The target is the polyhydroxyalkanoic acid system protein from Bradymonadaceae.

Target sequence: MADITIRRAHGMDHAEAKDKVHQIVDDLDYVDTAKWNGDGTKADIKGKGFKGDVAVTDTELVVNINLKLFAKPLKGKIEDQINKRMDSYFA

Starting binder sequence: DEDDEREIRRLIRELRRIRRRIERLQRKRGGKDPRMFFNILLQIDAFLDFAERIYKSGNYEKFRRNKETLEDAIDAFSLFLRILRQ

All structures and effects are computed rather than measured, and reflect how a predictive model rates each interface.

## Variant 1: S78L, L79M, R82S

On the binder's third helix, S78 grazes target K48, while L79 rests against target Y30, K48, G49, F50 and L74. Binder R82 packs on target Y30, hydrogen-bonds to the D29 backbone and forms a salt bridge with D32.

Together, the mutations are predicted to destabilize the complex greatly. No reliable pose emerges. Serine cannot keep the salt bridge, a plausible cost, but the three effects cannot be separated.

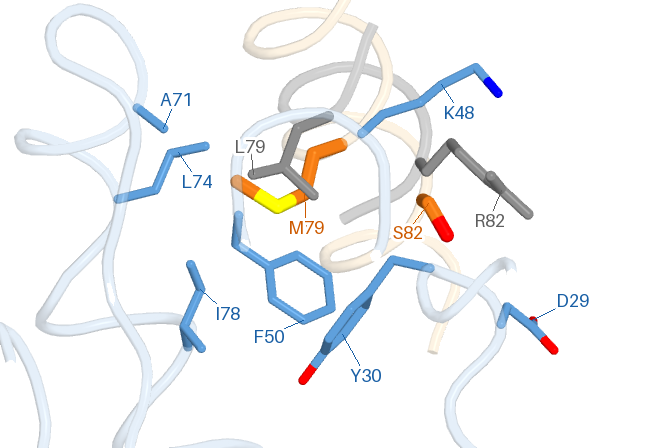
L79M and R82S near target D29, Y30, F50 and L74, with old side chains gray, new ones orange and target residues blue. These views use one predicted model apiece and draw its polar contacts as dashes; a bond that most other predictions lack is treated as absent in the text.

## Variant 2: A76Y

Binder A76, also on the third helix, sits against target F70 and A71. Tyrosine here is predicted to destabilize the complex severely, leaving the binder's placement uncertain. The ring is probably too large for the space alanine occupies.

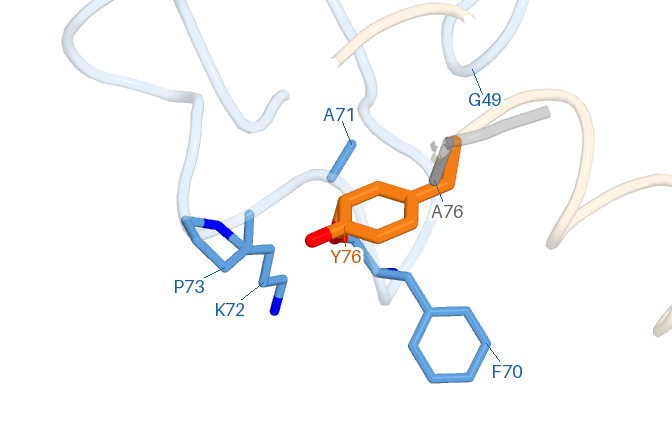
A76Y beside target F70, A71 and P73.

## Variant 3: I40M, I83L

I40, on the binder's second helix, has no steady target contact. I83, on the third, packs against target Y30, L74, K77 and I78.

The pair is predicted to stabilize the complex and becomes the running best. M40 makes no steady contact either, while L83 keeps isoleucine's partners and adds packing and a backbone hydrogen bond with target Q81. Leucine may fit this largely hydrophobic patch better, though its effect is not isolated.

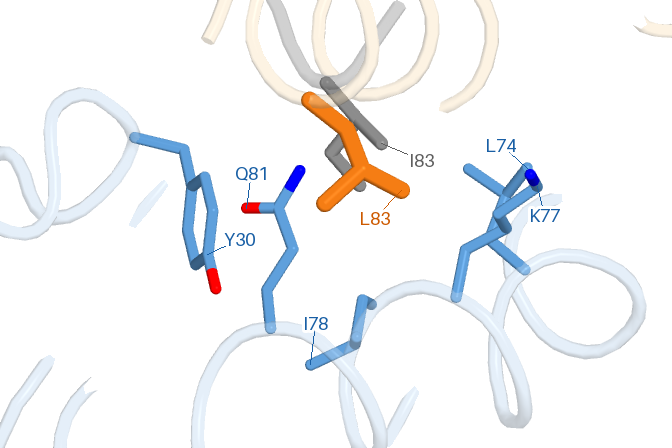
I83L among target Y30, L74, K77, I78 and Q81.

## Variant 4: D75Q, R82M, Q86N

Binder D75 packs on target K48 and pairs with K68, while binder R82 contacts target Y30 and D32. Q86, at the binder's C-terminus, touches target D29.

The prediction is a destabilized complex, without a dependable pose. Neutral side chains at 75 and 82 give up two salt bridges, which likely contributes.

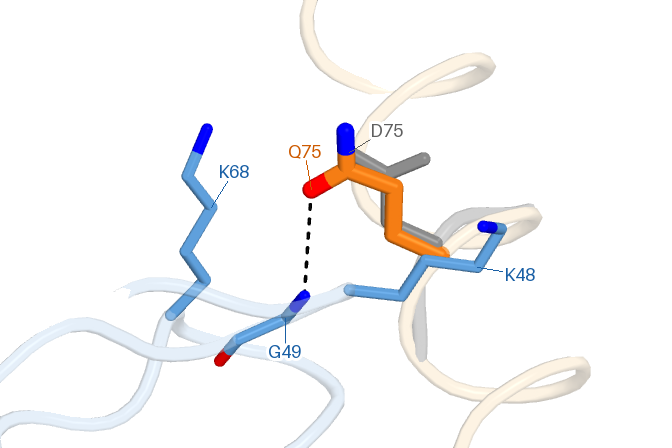
D75Q near target K48, G49 and K68.

## Variant 5: F47W, D75V, R82Y

F47, on the binder's second helix, packs against target F70. Binder D75 and R82 form salt bridges with target K68 and D32, respectively.

A large destabilization is predicted, and the binder cannot be placed with confidence. Both charge pairs are again removed, and the bulkier tryptophan may also crowd target F70.

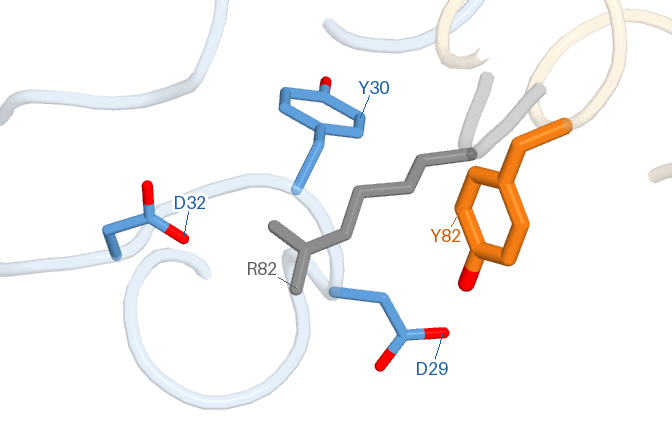
R82Y near target D29, Y30 and D32.

## Variant 6: L79N, L84E, R85Y

Near the end of the binder's third helix, L79 packs on target Y30, F50 and L74, L84 leans on target K77, and R85 forms a salt bridge with target D29.

This combination is predicted to destabilize the complex strongly. No trustworthy pose remains, but polar asparagine would be a poor match for the hydrophobic surroundings of position 79, and tyrosine cannot replace the charge at 85.

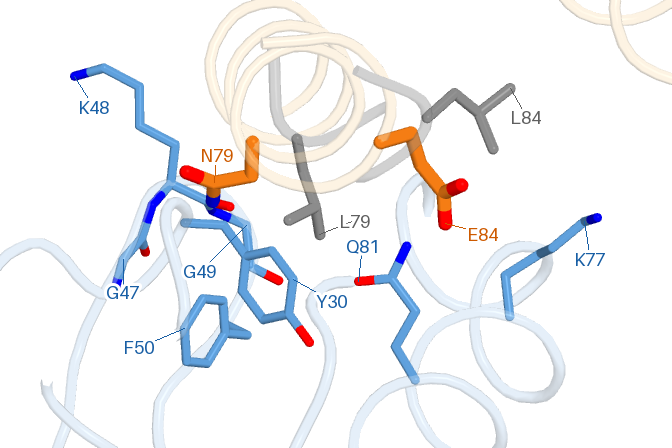
L79N and L84E, laid onto the earlier design's pose, near target Y30, F50 and K77.

## Variant 7: R82K

Binder R82 lies against target Y30 and pairs with D32. Swapping it for lysine is predicted to destabilize the complex.

K82 keeps both interactions, but binder S78 loses its packing on target K48, and binder L83 on target K77. Positive charge alone seems insufficient: arginine's longer reach and flat guanidinium group may seat the helix better.

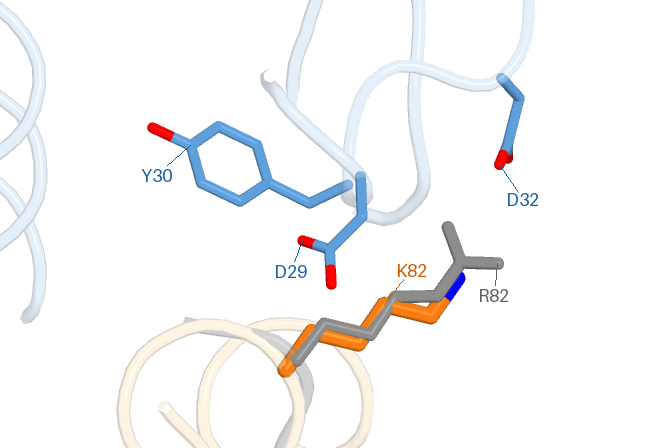
R82K beside target D29, Y30 and D32.

## Variant 8: A76G

Binder A76 presents its methyl group to target F70 and A71. Removing it is predicted to destabilize the complex, and the pose becomes unreliable. Glycine offers no side chain for packing and favors helices less than alanine, and either could matter.

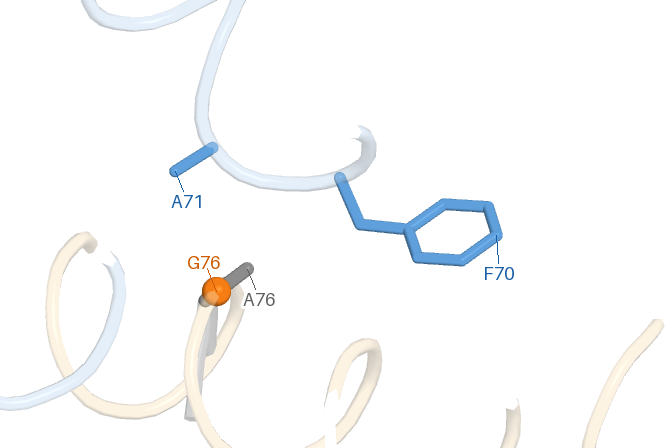
A76G beside target F70 and A71.

## Variant 9: A76Y

Tyrosine again replaces binder A76 against target F70 and A71, now in a design carrying M40 and L83. As before, the predicted destabilization is large and no clear pose forms. Taken with the glycine result, this suggests a snug site that needs a side chain, but a small one.

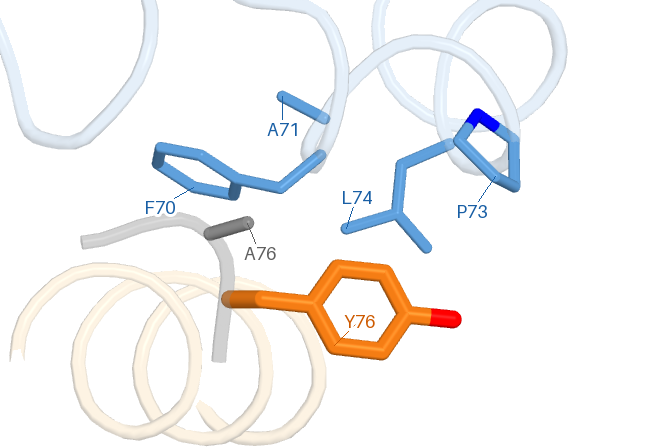
A76Y near target F70, A71, P73 and L74.

## Variant 10: R9K, E23K, M36L

R9 and E23, on the binder's first helix, have no steady target contacts. M36, on the second, packs against target K77.

These mutations are predicted to stabilize the complex, and all three join the running best. The new lysines make no steady contacts, while L36 reaches target P73 and L74 as well as K77. Binder M40 gains target P73, although binder S78 loses target K48. Broader hydrophobic packing by the second helix is a likely reason, but M36L is not tested alone.

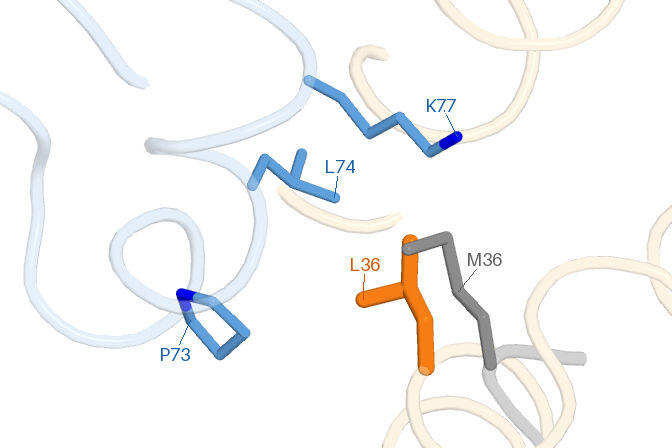
M36L against target P73, L74 and K77.

## Variant 11: S78L

Binder S78 only brushes target K48. Leucine in its place is predicted to stabilize the complex and is carried forward.

L78 packs on target K48, probably along the lysine's hydrocarbon stem, and leucine also favors helices more than serine does. In hindsight, variant 1 more likely suffered from L79M or R82S, though its background differed.

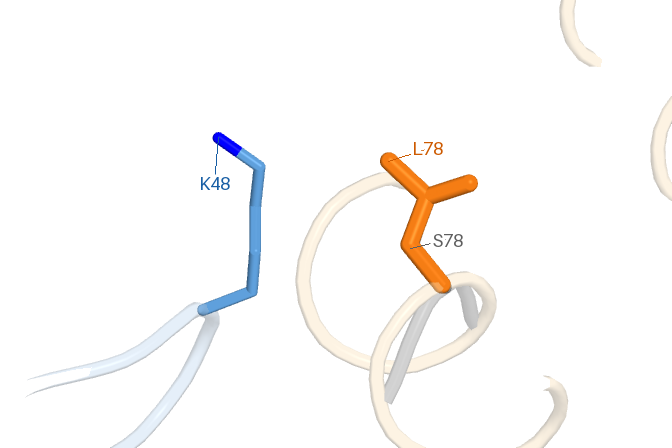
S78L beside target K48.

## Variant 12: D72M, L79W

On the binder's third helix, D72 forms a salt bridge with target K68 and touches F70, while L79 nestles against target Y30, F50 and L74.

The complex is predicted to be heavily destabilized, with no convincing pose. Tryptophan may overfill the leucine's site, and methionine forfeits the charge pair.

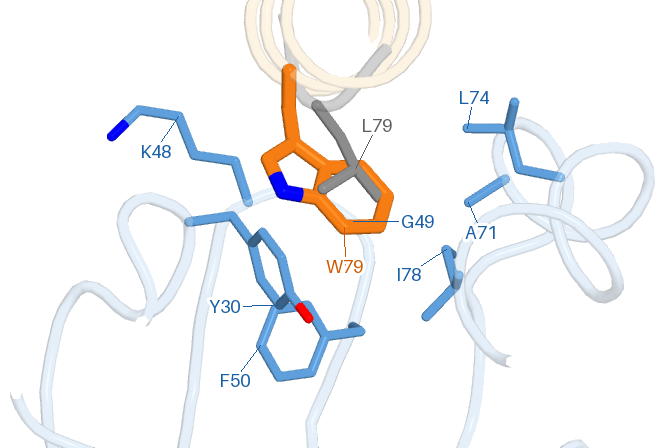
L79W among target Y30, F50, L74 and I78.

## Variant 13: R29N, F47Y, A73G

R29, on the binder's first helix, lies near the like-charged target K77. Binder F47 and A73 both pack on target F70.

The three mutations are predicted to destabilize the complex sharply. N29 has no steady contact, Y47 still packs on target F70, and G73 only skims it. New contacts from binder D75 to target K68 and binder Q86 to target Y30 do not compensate. Thinner packing around F70 or a glycine-loosened helix may be responsible.

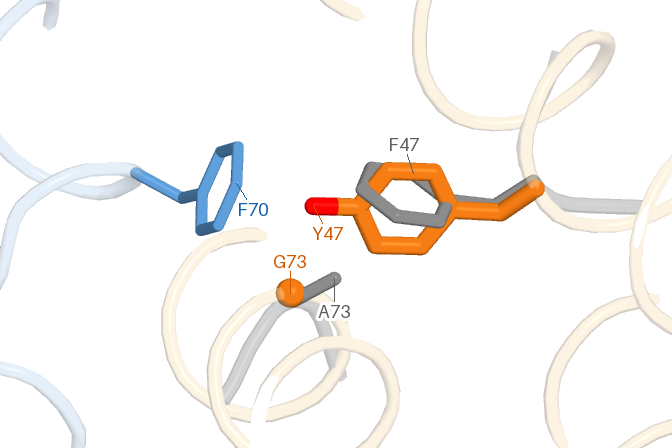
F47Y and A73G around target F70.

## Variant 14: D72S, L79A, R82L

Binder D72 contacts target K68 and F70, binder L79 meets target Y30, F50 and L74, and binder R82 engages target D29, Y30 and D32.

Predicted stability falls steeply, and the pose is unresolved. Two salt bridges and most of a hydrophobic side chain disappear at once, so no single mutation can be blamed.

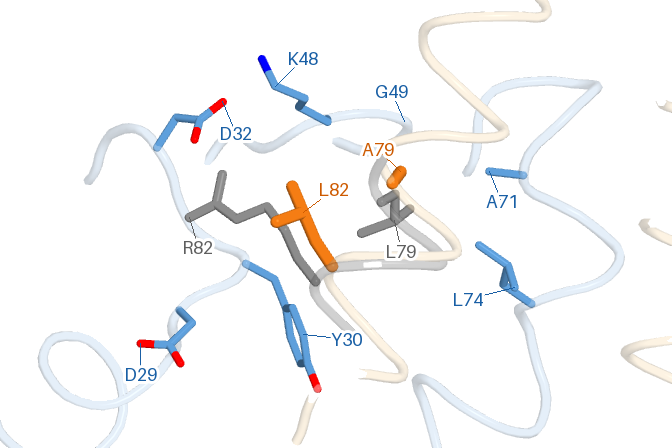
L79A and R82L near target D29, Y30, D32 and L74.

## Variant 15: A76P, L78Y

Binder A76 packs on target F70 and A71, and binder L78 on target K48. The double mutation is predicted to destabilize the complex.

Both new residues keep those partners, and binder D75 gains a salt bridge with target K68, so the contacts do not explain the result. Proline may strain the third helix.

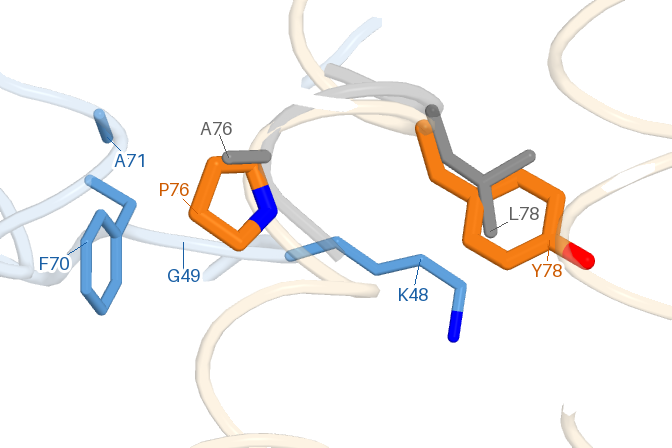
A76P and L78Y near target K48, F70 and A71.

## Variant 16: D72W, L83Y, Q86F

Binder D72 contacts target K68 and F70. Binder L83 packs on target Y30, L74, K77 and I78, with a backbone hydrogen bond to Q81. Binder Q86 touches target D29 and hydrogen-bonds to target R85.

Three aromatics here are predicted to destabilize the complex substantially, and no credible pose is found. Crowding and lost polar interactions are both plausible causes.

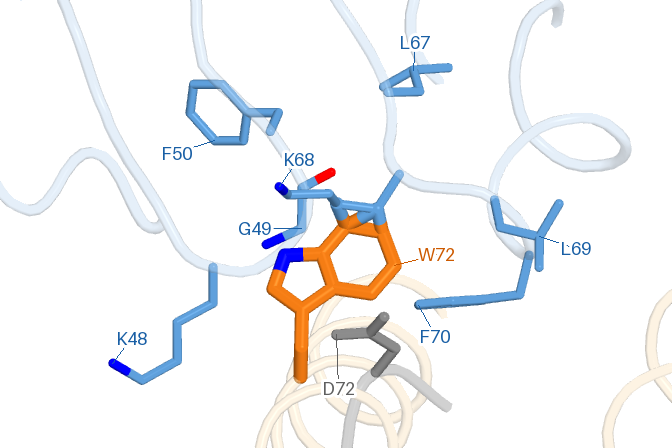
D72W near target K48, K68 and F70.

## Variant 17: R29H, N39T, K67R

Binder R29 sits close to the positive charge of target K77. Binder N39, on the second helix, and K67, on the third, have no steady target contacts.

The set is predicted to stabilize the complex and becomes the running best. H29 and R67 make no steady contacts, while T39 packs on target P73 alongside binder L36. Binder M40 shifts from target P73 to L74, and binder Q86 gains target Y30. Added packing and reduced repulsion may both help, although removing R29 did not rescue variant 13.

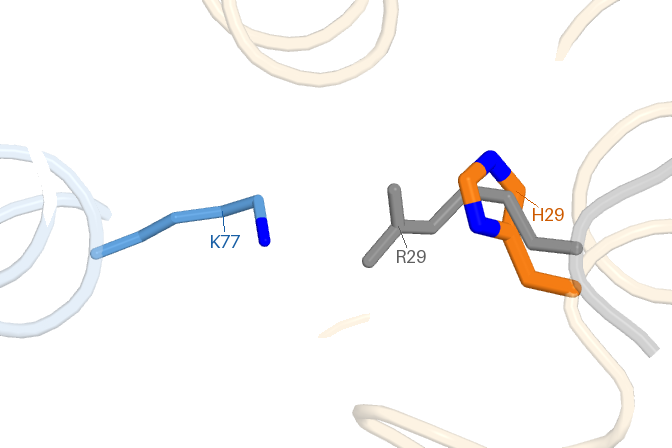
R29H near target K77.

## Variant 18: A46G, A76G

A46, on the binder's second helix, has no steady target contact, whereas binder A76 rests on target F70 and A71.

With both glycines, the complex is predicted to be destabilized. G46 makes no steady contact, and G76 only grazes target F70, A71 and L74. Binder L83 loses target K77, while binder M40 gains target P73, and binder R82 and Q86 gain target D29. As in variant 8, the missing methyl at 76 probably matters.

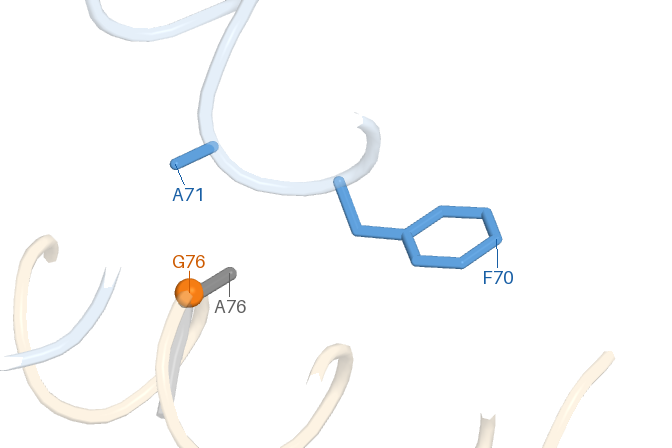
A76G next to target F70 and A71.

## The final design

The overall best is variant 17, which carries R9K, E23K, R29H, M36L, N39T, I40M, K67R, S78L and I83L. Its modelled interface is confident, and its complex is predicted to be far more stable than the starting one.

Final binder sequence: DEDDEREIKRLIRELRRIRRRIKRLQRKHGGKDPRLFFTMLLQIDAFLDFAERIYKSGNYEKFRRNRETLEDAIDAFLLFLRLLRQ

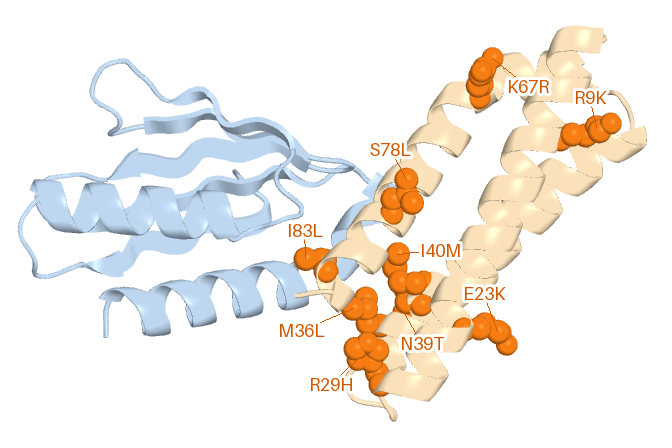
The final complex, with the target pale blue, the binder pale orange and side chains that differ from the start as orange spheres.

## What the target wants

The predictions favor a third helix that lays medium-sized aliphatic side chains on the target's hydrophobic surface: binder L79 on target Y30, F50 and L74, and binder L83 on target Y30, L74, K77 and I78. Binder F47, A73 and A76 pack around target F70, while binder L36, T39 and M40 cover target P73 and L74.

Single mutations give the clearest evidence. They favor alanine at binder position 76, leucine over serine at 78, and arginine over lysine at 82, facing target Y30 and D32. The final model also pairs binder D72 with target K68, and binder D33 with target K77.

The predictions argue against bulk or glycine at binder position 76. Less directly, since these mutations come in combinations, they disfavor replacing L79, neutralizing D72, D75 or R82, and putting proline or glycine into the third helix.